# Fitting a nanobody to an ArsR/SmtB family transcription factor

A surface that mixes hydrocarbon with positive charge poses an awkward chemical problem. Nonpolar side chains gain from being hidden from water, while charged ones pay for it unless they find a partner. The site on this target, an ArsR/SmtB family transcription factor from Alphaproteobacteria, had both: helices bearing valine, leucine and phenylalanine, and a stretch of strand and loop bearing lysine and arginine.

Target sequence: MPNQDAHVAKMFHAMGDATRLGVVERLARGPAPVGELFGAVSMTLPSFLQHLRLLEDCGIIQSEKVGRVRTCSLQPDGLSAAKSWIDVQRSAWASRLEALEDYVAEASRNDPGKDRHG

Starting nanobody: QVQLVESGGGLVQAGDSLRVSCAGSGFADNVLSAGWFRQAPGKEREFVASIDWDDYTEYADSVRGRFTISRDNAESMMYLQMNSLKPEDTAVYYCAALTRYSGGRLTPETVDYWGQGTQVTVSS

The two are predicted to dock like this:
Amino acid sequence: MPNQDAHVAKMFHAMGDATRLGVVERLARGPAPVGELFGAVSMTLPSFLQHLRLLEDCGIIQSEKVGRVRTCSLQPDGLSAAKSWIDVQRSAWASRLEALEDYVAEASRNDPGKDRHG
Amino acid sequence: QVQLVESGGGLVQAGDSLRVSCAGSGFADNVLSAGWFRQAPGKEREFVASIDWDDYTEYADSVRGRFTISRDNAESMMYLQMNSLKPEDTAVYYCAALTRYSGGRLTPETVDYWGQGTQVTVSS
Repeated sequence: MPNQDAHVAKMFHAMGDATRLGVVERLARGPAPVGELFGAVSMTLPSFLQHLRLLEDCGIIQSEKVGRVRTCSLQPDGLSAAKSWIDVQRSAWASRLEALEDYVAEASRNDPGKDRHG
Repeated sequence: QVQLVESGGGLVQAGDSLRVSCAGSGFADNVLSAGWFRQAPGKEREFVASIDWDDYTEYADSVRGRFTISRDNAESMMYLQMNSLKPEDTAVYYCAALTRYSGGRLTPETVDYWGQGTQVTVSS
């Protein structure tokens, strides 16, 4: 449990940066060479490579070198833990709102306060 | 902005070795690939060797096994060690750098920055 919570937190931290979000969004459209990704940012190459490493270390992206080209792509299921965490939270909220709506509807049909001193 | 300055050229005899150097502001910061080209009189500029940000090296067939490219990012230097030199290696040697992605190969058409060149002359 603590390692799973730490992993999800690490994934959200990795995604909590405009540069890294931009990389993930670009890779959602398909794989891209590191050099192409670098062309879309205004920072030094070592700084950009640290962003890519953070995403790769979290399992969000992967890379493969073939000859002179290193190509990045999204890891299959790389966002699964974060998605699952979000889904659990949303389901819990939806269930609480549904239960409240049922309670309010039932209370309105059977409200003794609509009767005089009831 | 990358600025490239070559040095180390000269006159040598066939069989000798020579090292040419390229000082490049920003080699560590912006350069995706760097390398050497050469141009003999009346000929087109031709690829010699390259090294990329990920330390992948390539060599022209005519120099493979005789020439070695290397770099020192801390000193912002790139080197070409040329061994077993032949008269056909006589040329002006140009340092080159690529800062934009262009399919991954360093070619005369893809190079962003050129040095001014250093003459290497190999006598028989």

All structures and binding outcomes described here came from computation, and none was measured. A script chose the replacements, and each mutant was built on and compared with the best design so far, called the template. Residues are numbered sequentially along each chain, without an antibody numbering scheme.

## Mutant 1: E58L

The replacement E58L, in the nanobody's CDR2 loop, was predicted to destabilize the complex severely. E58 had formed a salt bridge with the target's R68, and with leucine there, no reliable binding geometry emerged. Leucine has similar bulk but no charge, so the likely cost was leaving that arginine without its partner. The starting design remained the template.

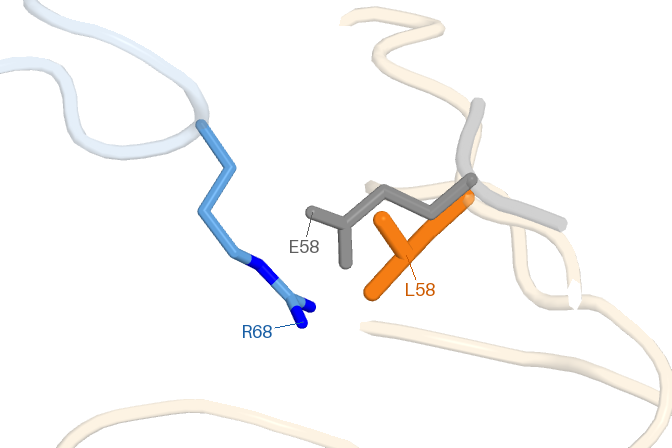
E58L beside R68, with the old side chain in gray, the new one in orange and the target in blue. The close-ups each come from a single predicted structure, whose polar contacts are dashed; the text counts only contacts that most of the models share.

## Mutant 2: D52N and D54E

Together, D52N and D54E in CDR2 were predicted to be strongly destabilizing. Both aspartates had paired with the target's K65, and D54 also with its R70. The mutant could not be placed with confidence and was dropped. One replacement removed a charge and the other lengthened an acidic side chain, but this comparison could not separate their effects.

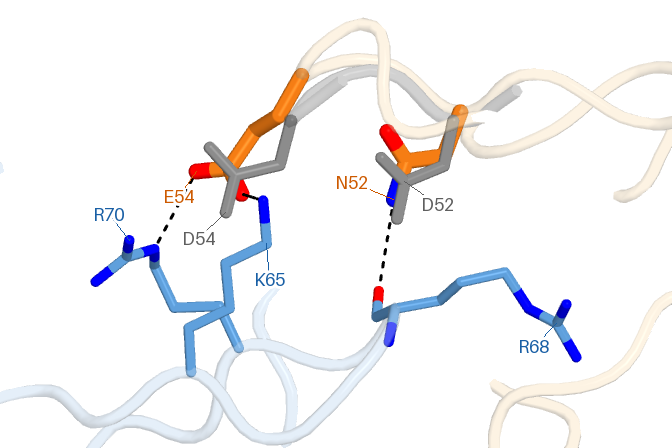
D52N and D54E with the target's K65, R68 and R70.

## Mutant 3: D54I and G103T

A large predicted destabilization followed D54I in CDR2 and G103T in CDR3, and neither was kept. D54 had made salt bridges to the target's K65 and R70, whereas G103 had only grazed its V69. The new contacts were uncertain. Isoleucine cannot pair with a cation, which made it a natural suspect, though replacing a flexible glycine could also have strained CDR3.

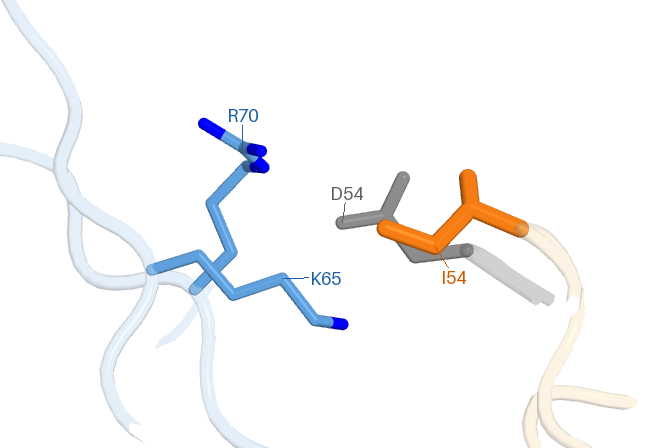
D54I laid onto the template's pose, near the target's K65 and R70.

## Mutant 4: V31R and Y101I

Combining V31R in CDR1 with Y101I in CDR3 was predicted to destabilize the complex greatly. V31 had brushed the target's L45, and Y101 had rested against its P33, G35 and E36, at the start of a helix. The mutant had no dependable pose and was discarded. Branched isoleucine may have covered that surface less well than a flat ring, or arginine may have been unwelcome beside a leucine.

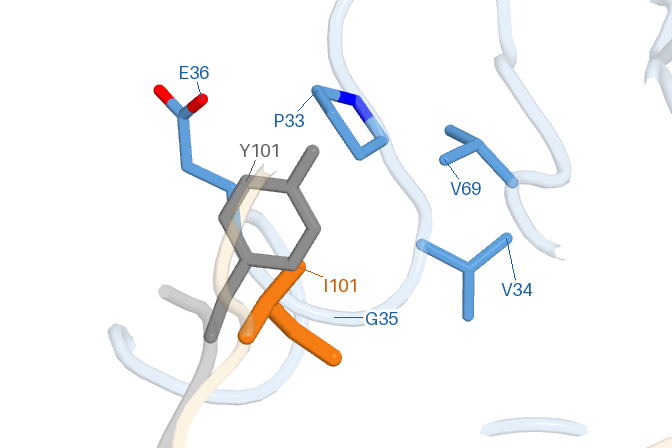
Y101I overlaid on the template's pose, with the target's P33, V34, G35, E36 and V69.

## Mutant 5: D54E

On its own, D54E was predicted to stabilize the complex, and this mutant became the template. Glutamate preserved the salt bridges to the target's K65 and R70. Where aspartate had lain closely against K65 alone, it nestled against R70 as well. The extra methylene probably let the same charge sit more snugly among these long basic side chains.

The result also pointed to D52N as the liability in mutant 2, which differed from this one only by that replacement.

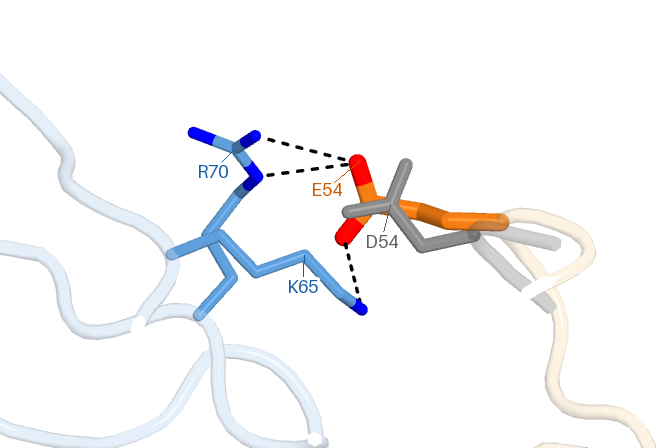
D54E with the target's K65 and R70.

## Mutant 6: N30S and E54Q

Predicted stability fell sharply with N30S in CDR1 and E54Q in CDR2, so the template stood. N30 had made only glancing contact with the target's F38, M43 and T44, while E54 had been paired with its K65 and R70. No convincing arrangement was found for the mutant. Glutamine has glutamate's reach without its charge, suggesting that the charge mattered, although N30S may have contributed.

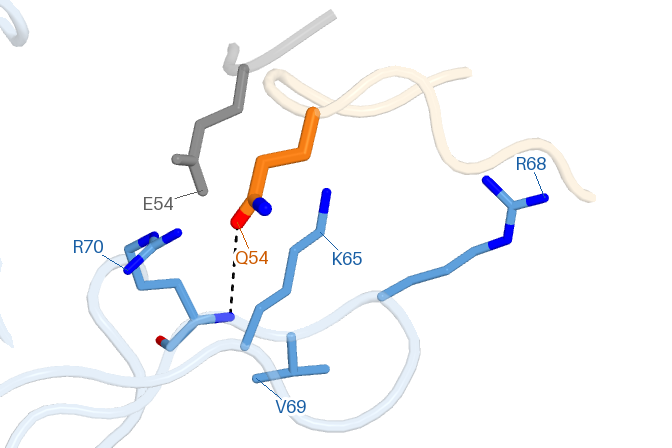
E54Q among the target's K65, R68, V69 and R70.

## Mutant 7: D52Q

The single CDR2 replacement D52Q was predicted to destabilize the complex heavily and was not retained. It removed the carboxylate that had paired with the target's K65, and left the nanobody's position unresolved. Like asparagine in mutant 2, a neutral amide seemed a poor substitute for aspartate in this version of the loop.

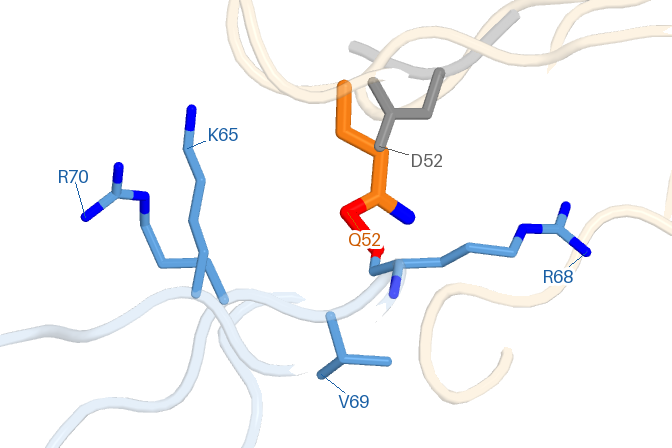
D52Q near the target's K65, R68, V69 and R70.

## Mutant 8: Y56N and T99I

With Y56N in CDR2 and T99I in CDR3, the complex was predicted to be far less stable. Y56 had lain along the target's K65, G67 and R68, and T99 had just reached its F38. The mutant gave no trustworthy contacts and was set aside. Asparagine offers much less surface than tyrosine for covering a loop, a plausible cause that could not be separated from T99I.

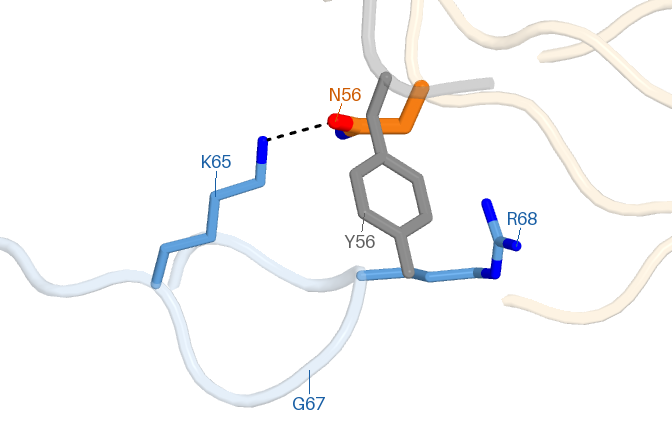
Y56N beside the target's K65, G67 and R68.

## Mutant 9: D29E and Y56R

D29E in CDR1 and Y56R in CDR2 brought a steep predicted destabilization, leaving the template unchanged. D29 had sat against the target's T44 and formed a backbone-to-backbone hydrogen bond with its L45. Y56 had covered the target's K65, G67 and R68. An arginine among those cations could have been repelled, but without a credible pose or separate replacements, the cause stayed open.

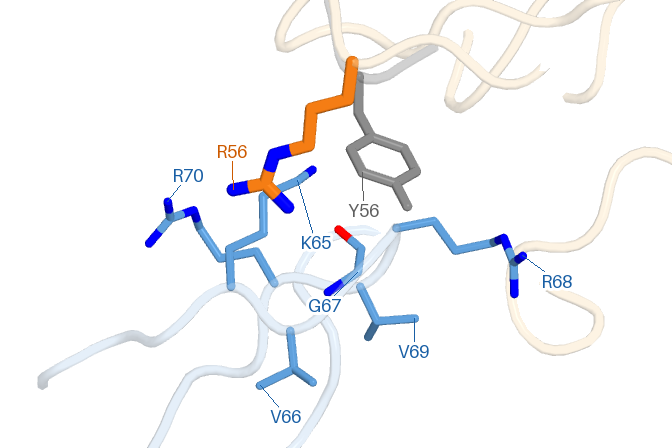
Y56R superimposed on the template's pose, with target residues K65 through R70.

## Mutant 10: D52N and W53Y

The neighboring CDR2 replacements D52N and W53Y were predicted to stabilize the complex, and both entered the template. Position 52 traded its salt bridge with the target's K65 for a hydrogen bond to the target backbone at R68. Y53 kept tryptophan's contacts with the target's nonpolar V34, L45 and L49, but no longer leaned on R70. The nanobody's E54 also lost its salt bridge to K65.

This design differed from mutant 2 only by W53Y, so the same N52 and E54 fared very differently depending on the ring between them. Perhaps the smaller tyrosine let the loop settle where asparagine could reach the target's backbone. Whether W53Y would have helped with D52 still present was not tested.

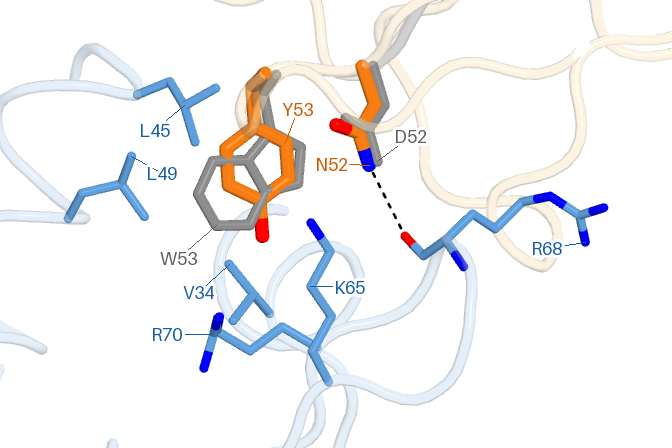
W53Y and D52N with the target's V34, L45, L49, K65, R68 and R70.

## Mutant 11: D29N and E58I

Pairing D29N in CDR1 with E58I in CDR2 was predicted to destabilize the complex markedly, and the pair was dropped. D29 had contacted the target's T44 and L45, and E58 had paired with its R68. The mutant's binding mode was unclear. Asparagine could in principle keep a backbone hydrogen bond, whereas isoleucine could not keep a salt bridge, so the result plausibly echoed E58L.

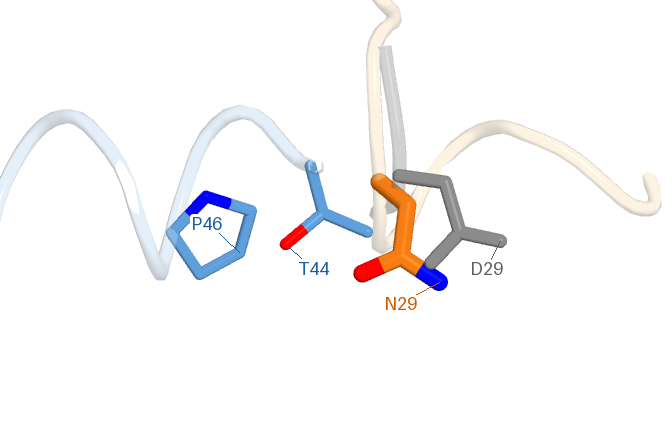
D29N laid onto the template's pose, beside the target's T44 and P46.

## Mutant 12: R105W

In CDR3, R105W was predicted to destabilize the complex. R105 had held a positive charge close to the target's R68. Tryptophan removed that charge and rested against R68, and the nanobody's G104 gained a backbone hydrogen bond to the same residue. These apparently favorable contacts did not explain the outcome, and the template kept R105.

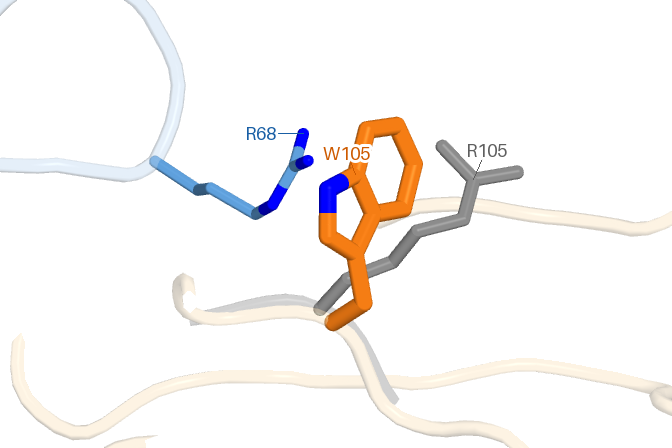
R105W next to the target's R68.

## Mutant 13: R105V

R105V left predicted stability essentially unchanged and was not adopted. Valine also exchanged the like-charge encounter with the target's R68 for close packing. Taken with R105W, this suggested that removing the positive charge was not enough to help, and that shape or size mattered too.

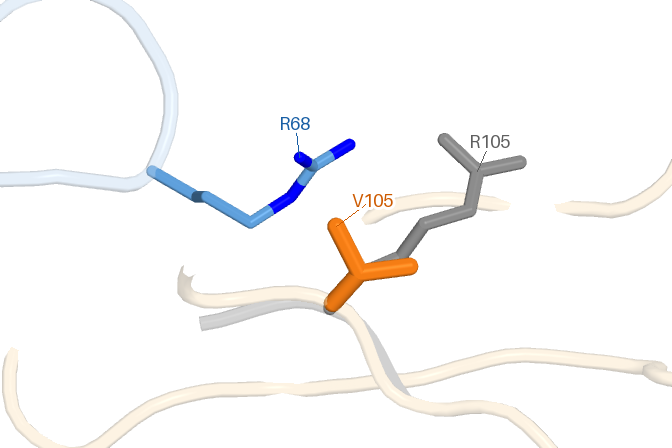
R105V next to the target's R68.

## Mutant 14: Y53E and Y56S

The CDR2 replacements Y53E and Y56S were predicted to be profoundly destabilizing. Y53 had covered the target's V34, L45 and L49, and Y56 its K65, G67 and R68. The mutant found no well-defined pose and went no further. Burying glutamate against hydrocarbon would be costly, and serine would leave much of the loop uncovered, so either could have been responsible.

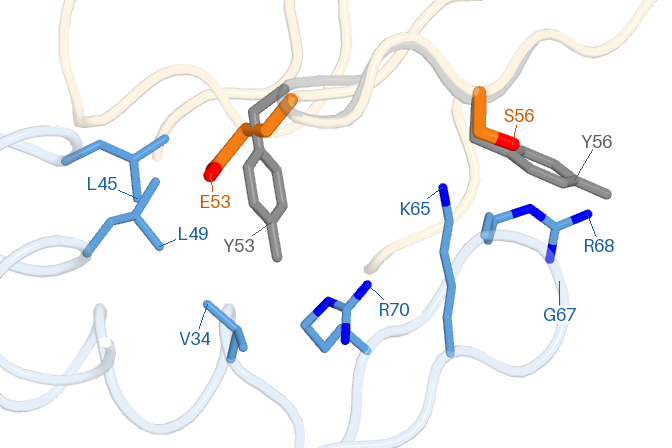
Y53E and Y56S overlaid on the template's pose, with the target's V34, L45, L49, K65, G67, R68 and R70.

## Mutant 15: G103S and R105P

Changing CDR3 with G103S and R105P was predicted to stabilize the complex, making this the new template. G103 had only skimmed the target's R68 and V69, whereas S103 made a backbone hydrogen bond to R68. P105 lay against that same target arginine, where R105 had brought a like charge.

Replacing glycine and introducing proline both restrict a backbone, so the loop may have been held in a more suitable shape. Neither replacement was tried alone, and the credit belonged to the pair.

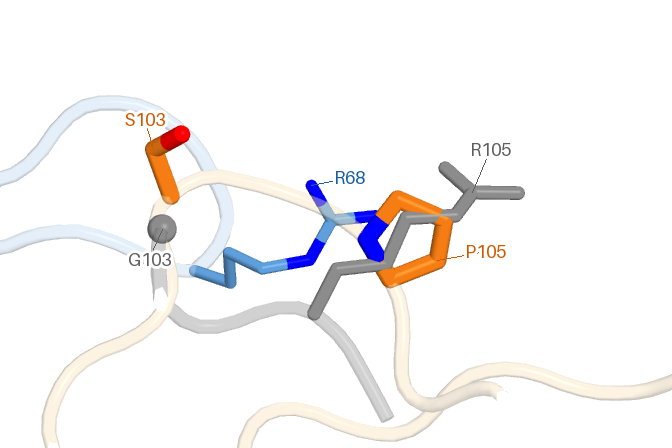
G103S and R105P with the target's R68.

## Mutant 16: Y53R and Y56W

A major loss of predicted stability accompanied Y53R and Y56W in CDR2, and both tyrosines stayed. Y53 had occupied the target's V34, L45 and L49 patch, while Y56 in this template touched its G67 and R68. The new side chains could not be located reliably. Arginine may have suited the nonpolar patch no better than glutamate, and tryptophan may have been too bulky for the loop.

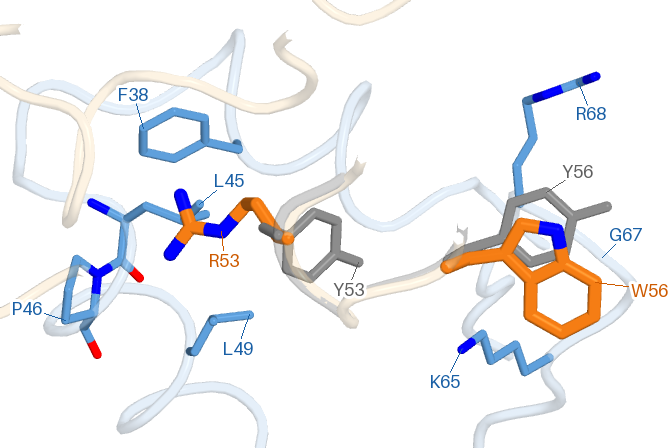
Y53R and Y56W laid onto the template's pose, with target residues including L45, L49, G67 and R68.

## Mutant 17: A28L and E54L

A28L in CDR1 and E54L in CDR2 were predicted to destabilize the complex drastically, and the template was retained. A28 had lightly touched the target's L45 and P46. E54 had lain against the target's K65 and R70, forming a salt bridge with the latter. No clear pose emerged. Losing the acid was a likely cause, consistent with the mutants carrying isoleucine or glutamine there, though crowding by L28 remained possible.

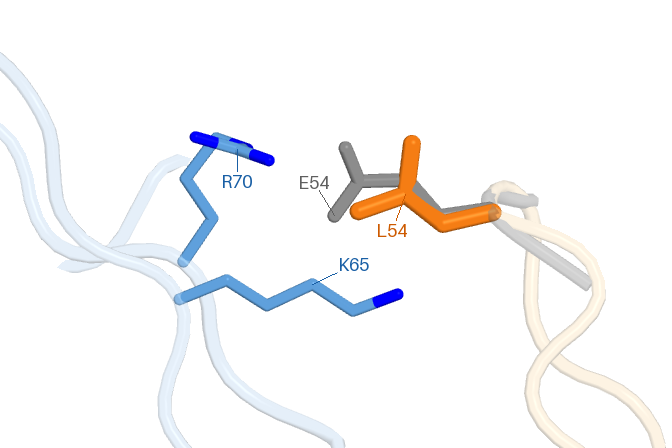
E54L superimposed on the template's pose, near the target's K65 and R70.

## The resulting design

The best design was mutant 15, which carried D52N, W53Y, D54E, G103S and R105P. It was predicted to form a much more stable complex than the starting nanobody, although confidence in its modelled interface was only moderate.

Final sequence: QVQLVESGGGLVQAGDSLRVSCAGSGFADNVLSAGWFRQAPGKEREFVASINYEDYTEYADSVRGRFTISRDNAESMMYLQMNSLKPEDTAVYYCAALTRYSSGPLTPETVDYWGQGTQVTVSS

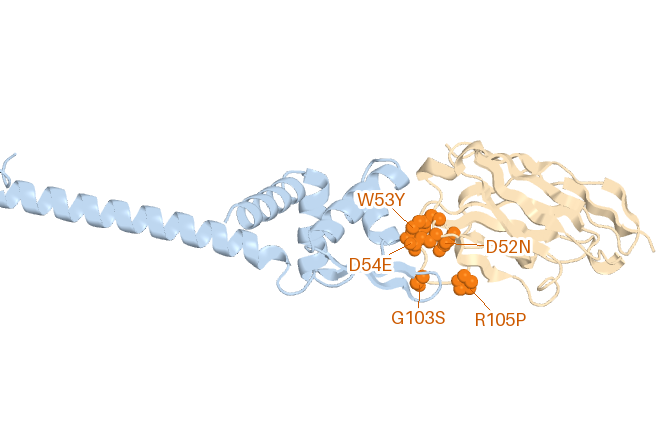
The whole final complex, with the target in pale blue, the nanobody in pale orange and the side chains that differ from the start as orange spheres.

## What this target wants from a binder

The predictions favored acids at nanobody positions 54 and 58, facing the target's R70 and R68. Glutamate did better than aspartate at 54, and every mutant that removed either charge fared far worse, though most carried another replacement too.

They also favored tyrosine at 53, on the target's V34, L45 and L49, and at 56, along its G67 and R68. Mutants that put a charge at 53 or replaced Y56 all did badly, always as part of a pair. Position 52 depended on its neighbor: aspartate was preferred beside W53, while asparagine worked beside Y53.

In CDR3, the favored combination was S103 with P105, offering a backbone hydrogen bond and a compact, neutral surface to the target's R68. Bulky tryptophan at 105 was a choice to avoid. The nanobody's D29, L32 and Y101 completed the interface around the helices, though their individual contributions were never isolated.

Overall, the predictions favored a binder that met the target's arginines with glutamates, kept charge off its nonpolar patch, and had neighboring loop residues that suited one another.